Scientist: The target is a BrnT family toxin from an Acidobacteriota bacterium: MFRWDESKREKVIAEHGVDFAGIEDVFDDPFGVYYDDFNHSGEEMRYAVIGKTARYGLVILIFSAQGEEIRFITARRAEKWMVKKYERQRKRY

The starting antibody Fv, numbered sequentially along each chain, is: VH: QVQLVQSGAEVKKPGASVKVSCKASGYTFSLYIMHWVRQAPGQGLEWMGWIKMLTGKTNFAQIFQGRVTLTRDTSISTAYMDLNRLKSDDTAVYYCARSDLLNNSEGYYGLDVWGAGTTVTVSS VL: DIQMTQSPSSLSASVGDRVTITCQASQDIYNYVNWYQQQPGKAPKLLIYDNSNLYTGVPSRFSGSGSGTDFTFTISSLQPEDIGTYYCQQNSLYSTFGGGTKLEIK

This is the structural model for those sequences.
């Protein structure tokens, strides 16, 4: 179900301090905020989720989806505007 | 045309289970959340739960916890609602209805497209 | 969970009347309320999403207002086709509907 490139995983750890293997629980956050990557022409569709993880708190994960496979592309800790987006979603509860 | 087509009416005995299908067409299935809402005769709308088509993750109203299962088959753009241990007060029309998963465009958190409903009658 | 208290439970009005329906949430839901019309024998239809936004193709005589816990749905000039039952909905982790308002035309 979840997949990623191991060399990219290592790069994301080095650059962002976030391990793909430690953020699969972002999809368990019922308050997760989703958006597309602005309809990139001729490319695989990419999505973002802003959600809580046990290990890193609030993160953003960029991923692609094909059928029921989710491929992680990059991830990092949430920025200030992402926190605001998440808090707005949470207010729906 | 955006459309949700539901399976036909069901008559069940108490203690049985029912599985209602909802086939989607005319839109990108994986980018939506499917909700299930029921309506007993002469009563209001009762939300049962949702399933995110992208991830398969679900959430349920507390009163249905443990009795309802929501699933999907992305290869045929179809959502399913299973309700077990049926009782006579489960007699209702069961609707599927979609909402947008994505927040890119002022979020359509409304249930903008509904199926026509599936009547489930539970009688002794 | 968040309860939605809708009033009145029923009302009767004449063509051309201004109709007002209210919903009160048991806690602050910002502007995250939707409004639906259900005509007899039919599935519900979305009219208003996120308090004040008209869904595509919905006539401008329908509107929503309010914030926080108190929300109002208005039909500015009632038409014969506006019969049915109207529902408010908060749509979060555990969505809930109001009890409904049955609107009859005199």
């Amino acid at each position: 179900m979840f997949r990623w490139d191991e060399s990219k995983r290592e790069k994301v750890i080095a650059e962002h301090g976030v391990d793909f293997a430690g953020i699969e629980d972002v999809f368990d956050d019922p308050f997760g905020v989703y958006y597309d990557d602005f309809n990139h022409s001729g490319e695989e569709m990419r999505y973002a989720v802003i959600g809580k993880t046990a290990r890193y708190g609030l993160v953003i994960l960029i991923f692609s989806a094909q059928g029921e496979e989710i491929r992680f592309i990059t991830a990092r800790r949430a920025e200030k505007w992402m926190v605001k987006k998440y808090e707005r979603q949470r207010k729906r509860y | 045309q955006v459309q949700l087509v539901q399976s036909g009416a069901e008559v069940k005995k108490p203690g049985a289970s029912v599985k209602v299908s909802c086939k989607a067409s005319g839109y990108t299935f994986s980018l939506y959340i499917m909700h299930w809402v029921r309506q007993a005769p002469g009563q209001g709308l009762e939300w049962m739960g949702w399933i995110k088509m992208l991830t398969g993750k679900t959430n349920f109203a507390q009163i249905f916890q443990g009795r309802v299962t929501l699933t999907r088959d992305t290869s045929i753009s179809t959502a399913y609602m299973d309700l077990n241990r049926l009782k006579s007060d489960d007699t209702a029309v069961y609707y599927c209805a979609r909402s947008d998963l994505l927040n890119n465009s002022e979020g359509y958190y409304g249930l903008d497209v509904w199926g026509a409903g599936t009547t489930v009658t539970v009688s002794s | 969970d968040i309860q939605m208290t809708q009033s009145p439970s029923s009302l009767s009005a004449s063509v051309g009347d201004r109709v007002t329906i209210t919903c009160q949430a048991s806690q602050d839901i910002y502007n995250y309320v939707n409004w639906y019309q259900q005509q007899p024998g039919k599935a519900p239809k979305l009219l208003i999403y996120d308090n004040s936004n008209l869904y595509t193709g919905v006539p401008s005589r329908f509107s929503g207002s309010g914030s926080g816990t108190d929300f109002t749905f208005t039909i500015s000039s009632l038409q014969p086709e506006d019969i049915g039952t109207y529902y408010c909905q908060q749509n979060s982790l555990y969505s809930t509907f109001g009890g409904g308002t049955k609107l009859e035309i005199k």

All structures and outcomes here come from comparing computed predictions, not from measurement.

What's the verdict on three VH mutations, L to T at position 102, N to H at 104 and Y to F at 109? L102 packs against the target's Y34, Y35 and D36, Y109 against its R92, and N104 has no steady contact.

Colleague: Predicted to be detrimental. The mutant has no reliable pose. Threonine may cover that aromatic stretch less well than leucine, but the three effects can't be separated.

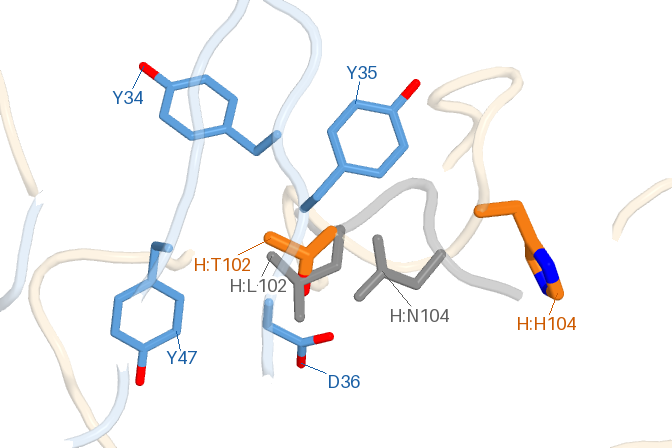
VH L to T at 102 and N to H at 104 near target Y34, Y35 and D36, with old side chains gray, new ones orange and target residues blue. Each close-up shows one of several predicted models, with close polar atoms joined by dashes; the text counts only contacts that most of the models share.

Scientist: Explain what VH N to D at position 104 does with VL N to L at 91 and L to F at 93. N91 grazes target R92, and L93 rests on P30, F31 and Y93.

Colleague: They greatly impair predicted binding. The complex is too uncertain to read contacts from. Phenylalanine might crowd that patch, though either other mutation could be responsible.

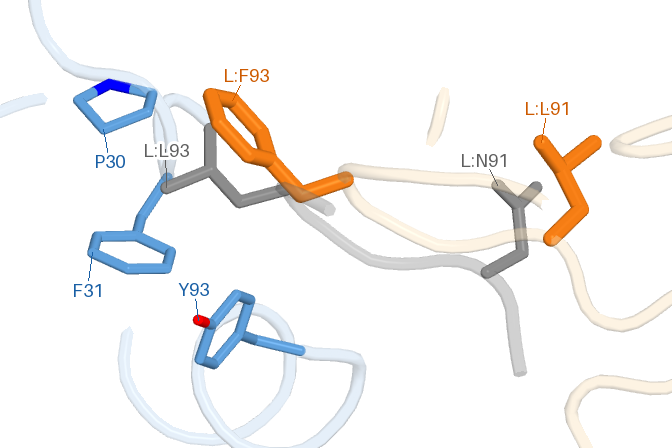
VL L to F at 93 and N to L at 91, with target P30, F31 and Y93.

Scientist: Would VH L to V at position 54, L to F at 101 and N to T at 103 help or hurt? Both leucines touch target Y34, and L54 also F63. N103 touches V33 and hydrogen-bonds to Y34, backbone to backbone.

Colleague: Hurt badly, by prediction. No convincing pose emerges. Reshaping so much around Y34 probably spoils the fit.

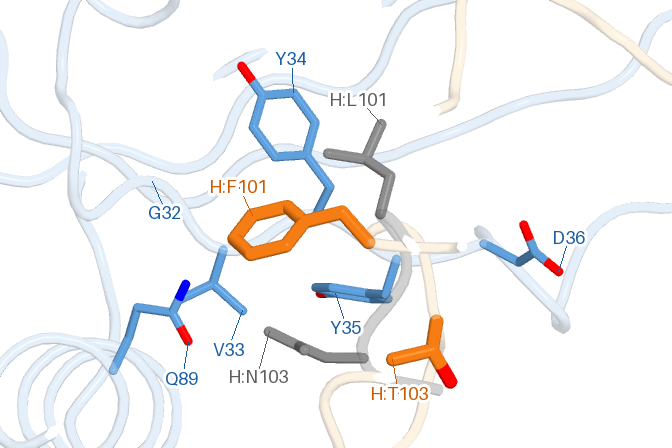
VH N to T at 103 and L to F at 101, with target V33, Y34 and Y35.

Scientist: Do VH T to N at position 28, K to L at 57 and Y to H at 109 make it stickier? T28 has no stable partner, K57 forms a salt bridge with target D28, and Y109 leans on R92.

Colleague: Yes, predicted stickier, and this becomes the template. L57 packs on target D28 and P30, N28 brushes Y47, H109 only skims R92, and VH L54 gains I70. Nonpolar packing may outweigh a salt bridge weakened by water, but no mutation is isolated.

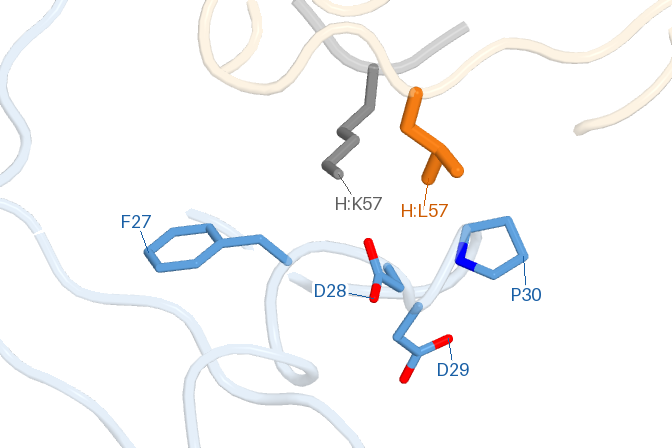
VH K to L at 57, with target D28 and P30.

Scientist: Predict the consequence of VH S to D at position 30, with VL S to N at 92 and Y to R at 94. S30 hydrogen-bonds to the target's G67 backbone, S92 packs on its Y93, and Y94 grazes that tyrosine.

Colleague: Probably much weaker engagement. N92 adds target R92, but R94 loses contact, D30 loses the hydrogen bond, and VH Y108 loses its bond to Q89. The new acid may also be unwelcome near target E68.

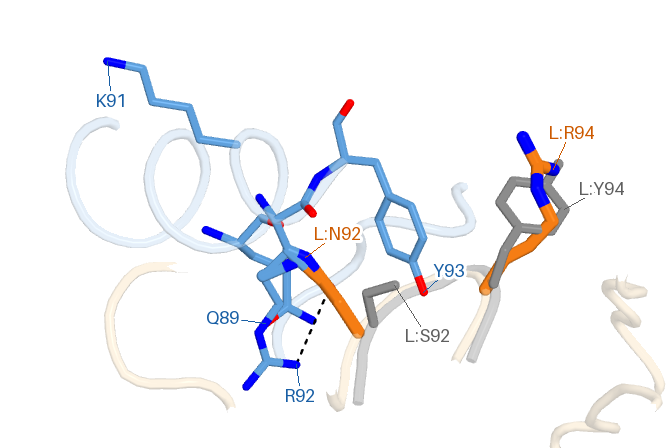
VL S to N at 92 and Y to R at 94, with target R92 and Y93.

Scientist: Your verdict on VH Y to S at position 108, giving up the tyrosine that bonds to target Q89?

Colleague: Neutral in the prediction, so the template stays. Serine makes no lasting contact, which suggests that hydrogen bond contributes little.

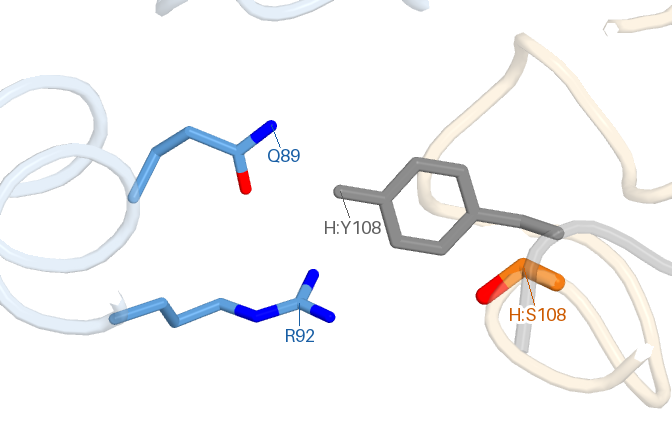
VH Y to S at 108, with target Q89 and R92.

Scientist: What does VL L to M at position 93 do, where leucine meets target P30, F31 and Y93?

Colleague: It impairs predicted binding. Methionine touches the same residues. The VH Y108 bond to Q89 disappears, but that just looked dispensable, so contacts don't explain this. Perhaps a branched, less flexible side chain fits better.

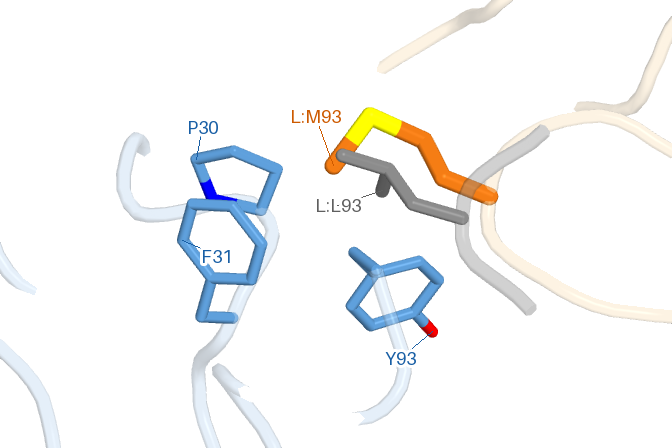
VL L to M at 93, with target P30, F31 and Y93.

Scientist: Would VH L to K at position 31 and L to V at 101 help or hurt? L31 lies against target Y47, and L101 against Y34.

Colleague: They're expected to hurt a lot. V101 still reaches Y34, while K31 hardly meets Y47. A charge may suit that aromatic surface poorly, and the shorter valine may fit less snugly.

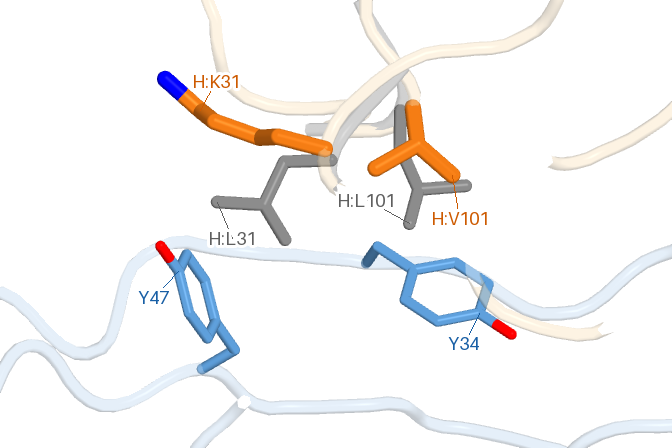
VH L to V at 101 and L to K at 31, with target Y34 and Y47.

Scientist: Is it stickier with VH S to E at position 30 and L to I at 101, plus VL Y to W at 94? The old residues contact target G67, Y34 and, lightly, Y93, respectively.

Colleague: No, far less sticky as modelled. I101 keeps Y34, E30 loses the bond to G67, and W94 finds no steady partner. An acid near target E68 is again a suspect, but positions 94 and 101 also recur in poor mutants.

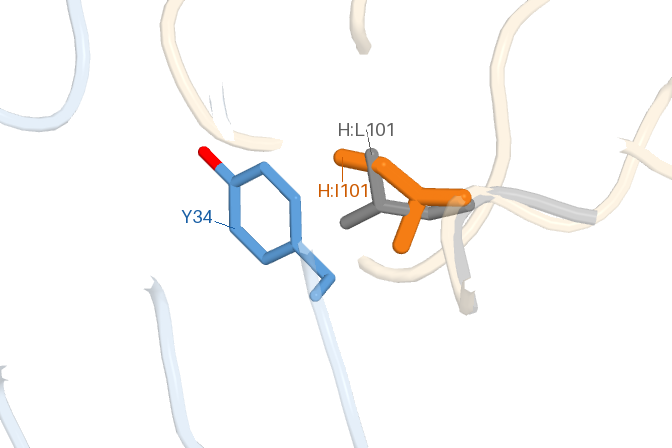
VH L to I at 101, with target Y34.

Scientist: What do you predict for VH L to M at position 31 alone, the leucine on target Y47?

Colleague: Probably stronger engagement, making this the new template. M31 keeps Y47, and VH N28 now hydrogen-bonds to it. Flexible, nonpolar methionine may settle against the ring in a way that lets its neighbour approach.

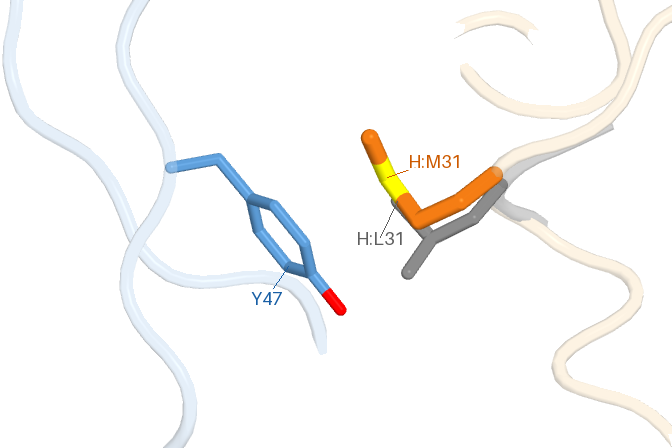
VH L to M at 31, with target Y47.

Scientist: And the verdict on VH L to T at position 101 and N to I at 104, with VL N to A at 91? L101 sits on target Y34, N104 now on F38, and N91 grazes R92.

Colleague: Strongly detrimental, by prediction, with no trustworthy pose. Every mutant replacing L101 has fared badly, hinting that its shape matters, though it never changes alone.

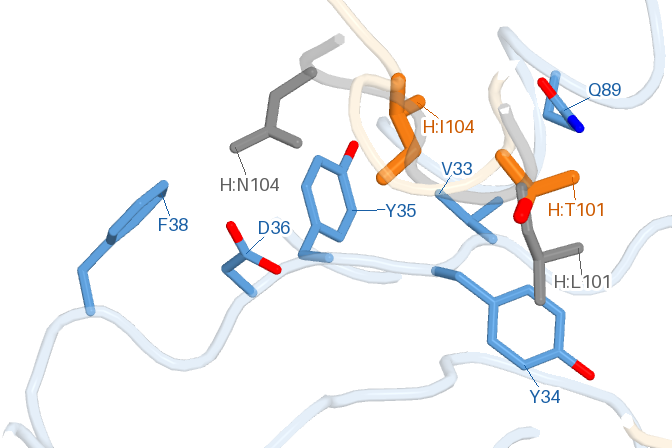
VH N to I at 104 and L to T at 101, laid onto the template's pose, with target Y34 and F38.

Scientist: Explain the effect of VH M to I at position 34, N to Q at 103 and Y to A at 108. M34 has no steady target contact. N103 touches V33 and pairs with Y34's backbone, and both N103 and Y108 bond to Q89.

Colleague: Predicted binding is essentially unchanged, and the template stays. The bonds to Q89 go, but Q103 keeps V33 and the backbone pairing and adds Y35. VH H109 engages target R92 and VL Y30 reaches R88, perhaps compensating.

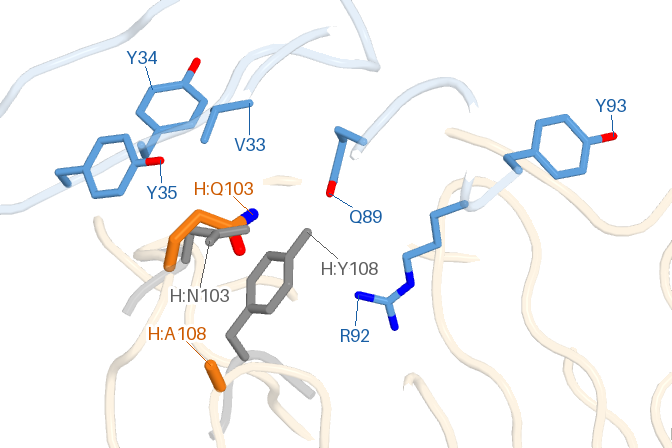
VH N to Q at 103 and Y to A at 108, with target V33, Y34, Y35 and Q89.

Scientist: Would VH K to R at position 52 and VL N to D at 91 help or hurt? K52 only skims target D29, P30 and Y34, and N91 skims R92.

Colleague: Help, the predictions say, and both enter the template. R52 packs on P30 and hydrogen-bonds to the D29 and P30 backbone, which suits arginine's broad set of donors. D91 gains a salt bridge and a backbone hydrogen bond with R92. Either or both could account for the gain.

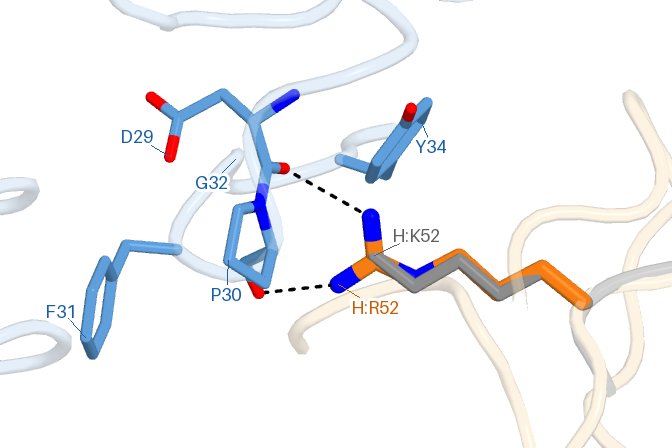
VH K to R at 52, with target D29 and P30.

Scientist: Does VH S to L at position 30 make it stickier? The serine now just brushes target G67.

Colleague: No, about equally sticky as computed, so it isn't kept. L30 packs on A65, G67 and E68, and VH N28 and M31 gain contacts, while VH N103 loses Y35. Bulk seems tolerated here, so charge may have been the acids' problem.

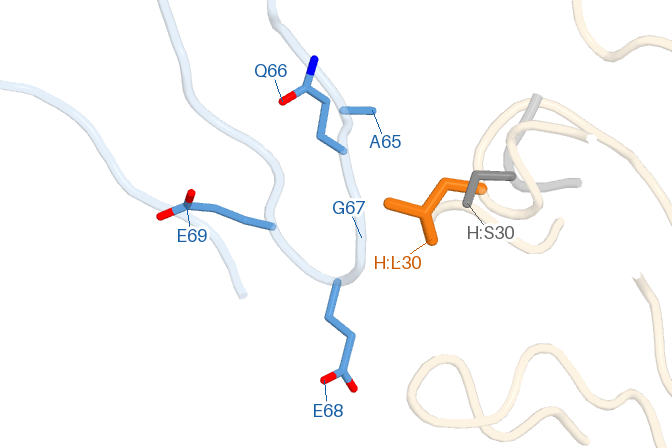
VH S to L at 30, with target A65, G67 and E68.

Scientist: Predict the consequence of VH Y to T at position 108 with VL L to V at 93. Y108 contacts target Q89 and R92, and L93 contacts P30 and F31.

Colleague: Probably no change in engagement, and the template stands. T108 loses contact, V93 holds both partners, and VH W50 picks up P30. That fits a preference for branched aliphatic residues at 93.

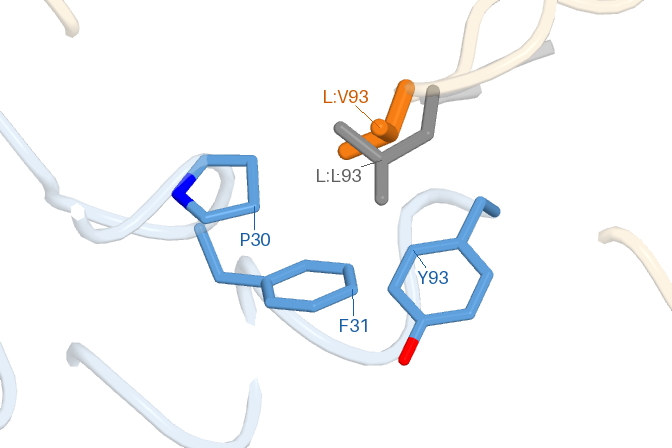
VL L to V at 93, with target P30 and F31.

Scientist: What's the verdict on VH L to D at position 102? That leucine now packs on target Y34, Y35 and Y47.

Colleague: Predicted to be severely detrimental. Aspartate gives up that packing and sits near target D36, where like charges probably repel. The interface shifts, with VH N28 losing its bond to Y47 and VH L54 leaving F27 and I70.

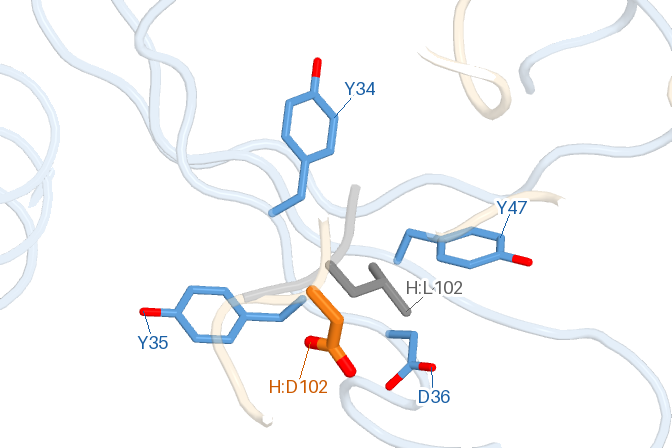
VH L to D at 102, with target Y34, Y35, D36 and Y47.

Scientist: Which design comes out best overall?

Colleague: The template carrying VH N28, M31, R52, L57 and H109 with VL D91, which has a confident modelled interface and is predicted to bind far better than the start: VH: QVQLVQSGAEVKKPGASVKVSCKASGYNFSMYIMHWVRQAPGQGLEWMGWIRMLTGLTNFAQIFQGRVTLTRDTSISTAYMDLNRLKSDDTAVYYCARSDLLNNSEGYHGLDVWGAGTTVTVSS VL: DIQMTQSPSSLSASVGDRVTITCQASQDIYNYVNWYQQQPGKAPKLLIYDNSNLYTGVPSRFSGSGSGTDFTFTISSLQPEDIGTYYCQQDSLYSTFGGGTKLEIK

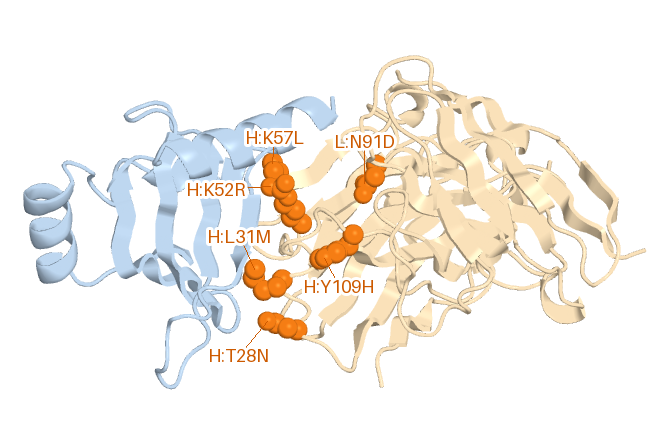
The whole final complex, with the target pale blue, the binder pale orange and side chains that differ from the start as orange spheres.

Scientist: So what does this target want from a binder?

Colleague: The predictions favor nonpolar cover for its aromatic surface: leucines at VH 54, 101 and 102 around target Y34, methionine at VH 31 on Y47, and backbone pairing between VH 103 and Y34. Around target P30, they favor VH R52 and L57, with leucine or valine at VL 93, and opposite target R92, aspartate at VL 91. Support for R52, L57 and D91 comes only from combined mutations. VH 108 is forgiving.

Avoid aspartate at VH 102 and methionine at VL 93. On less direct evidence, also avoid acids at VH 30, lysine at VH 31, and replacing VH L101 or VL Y94.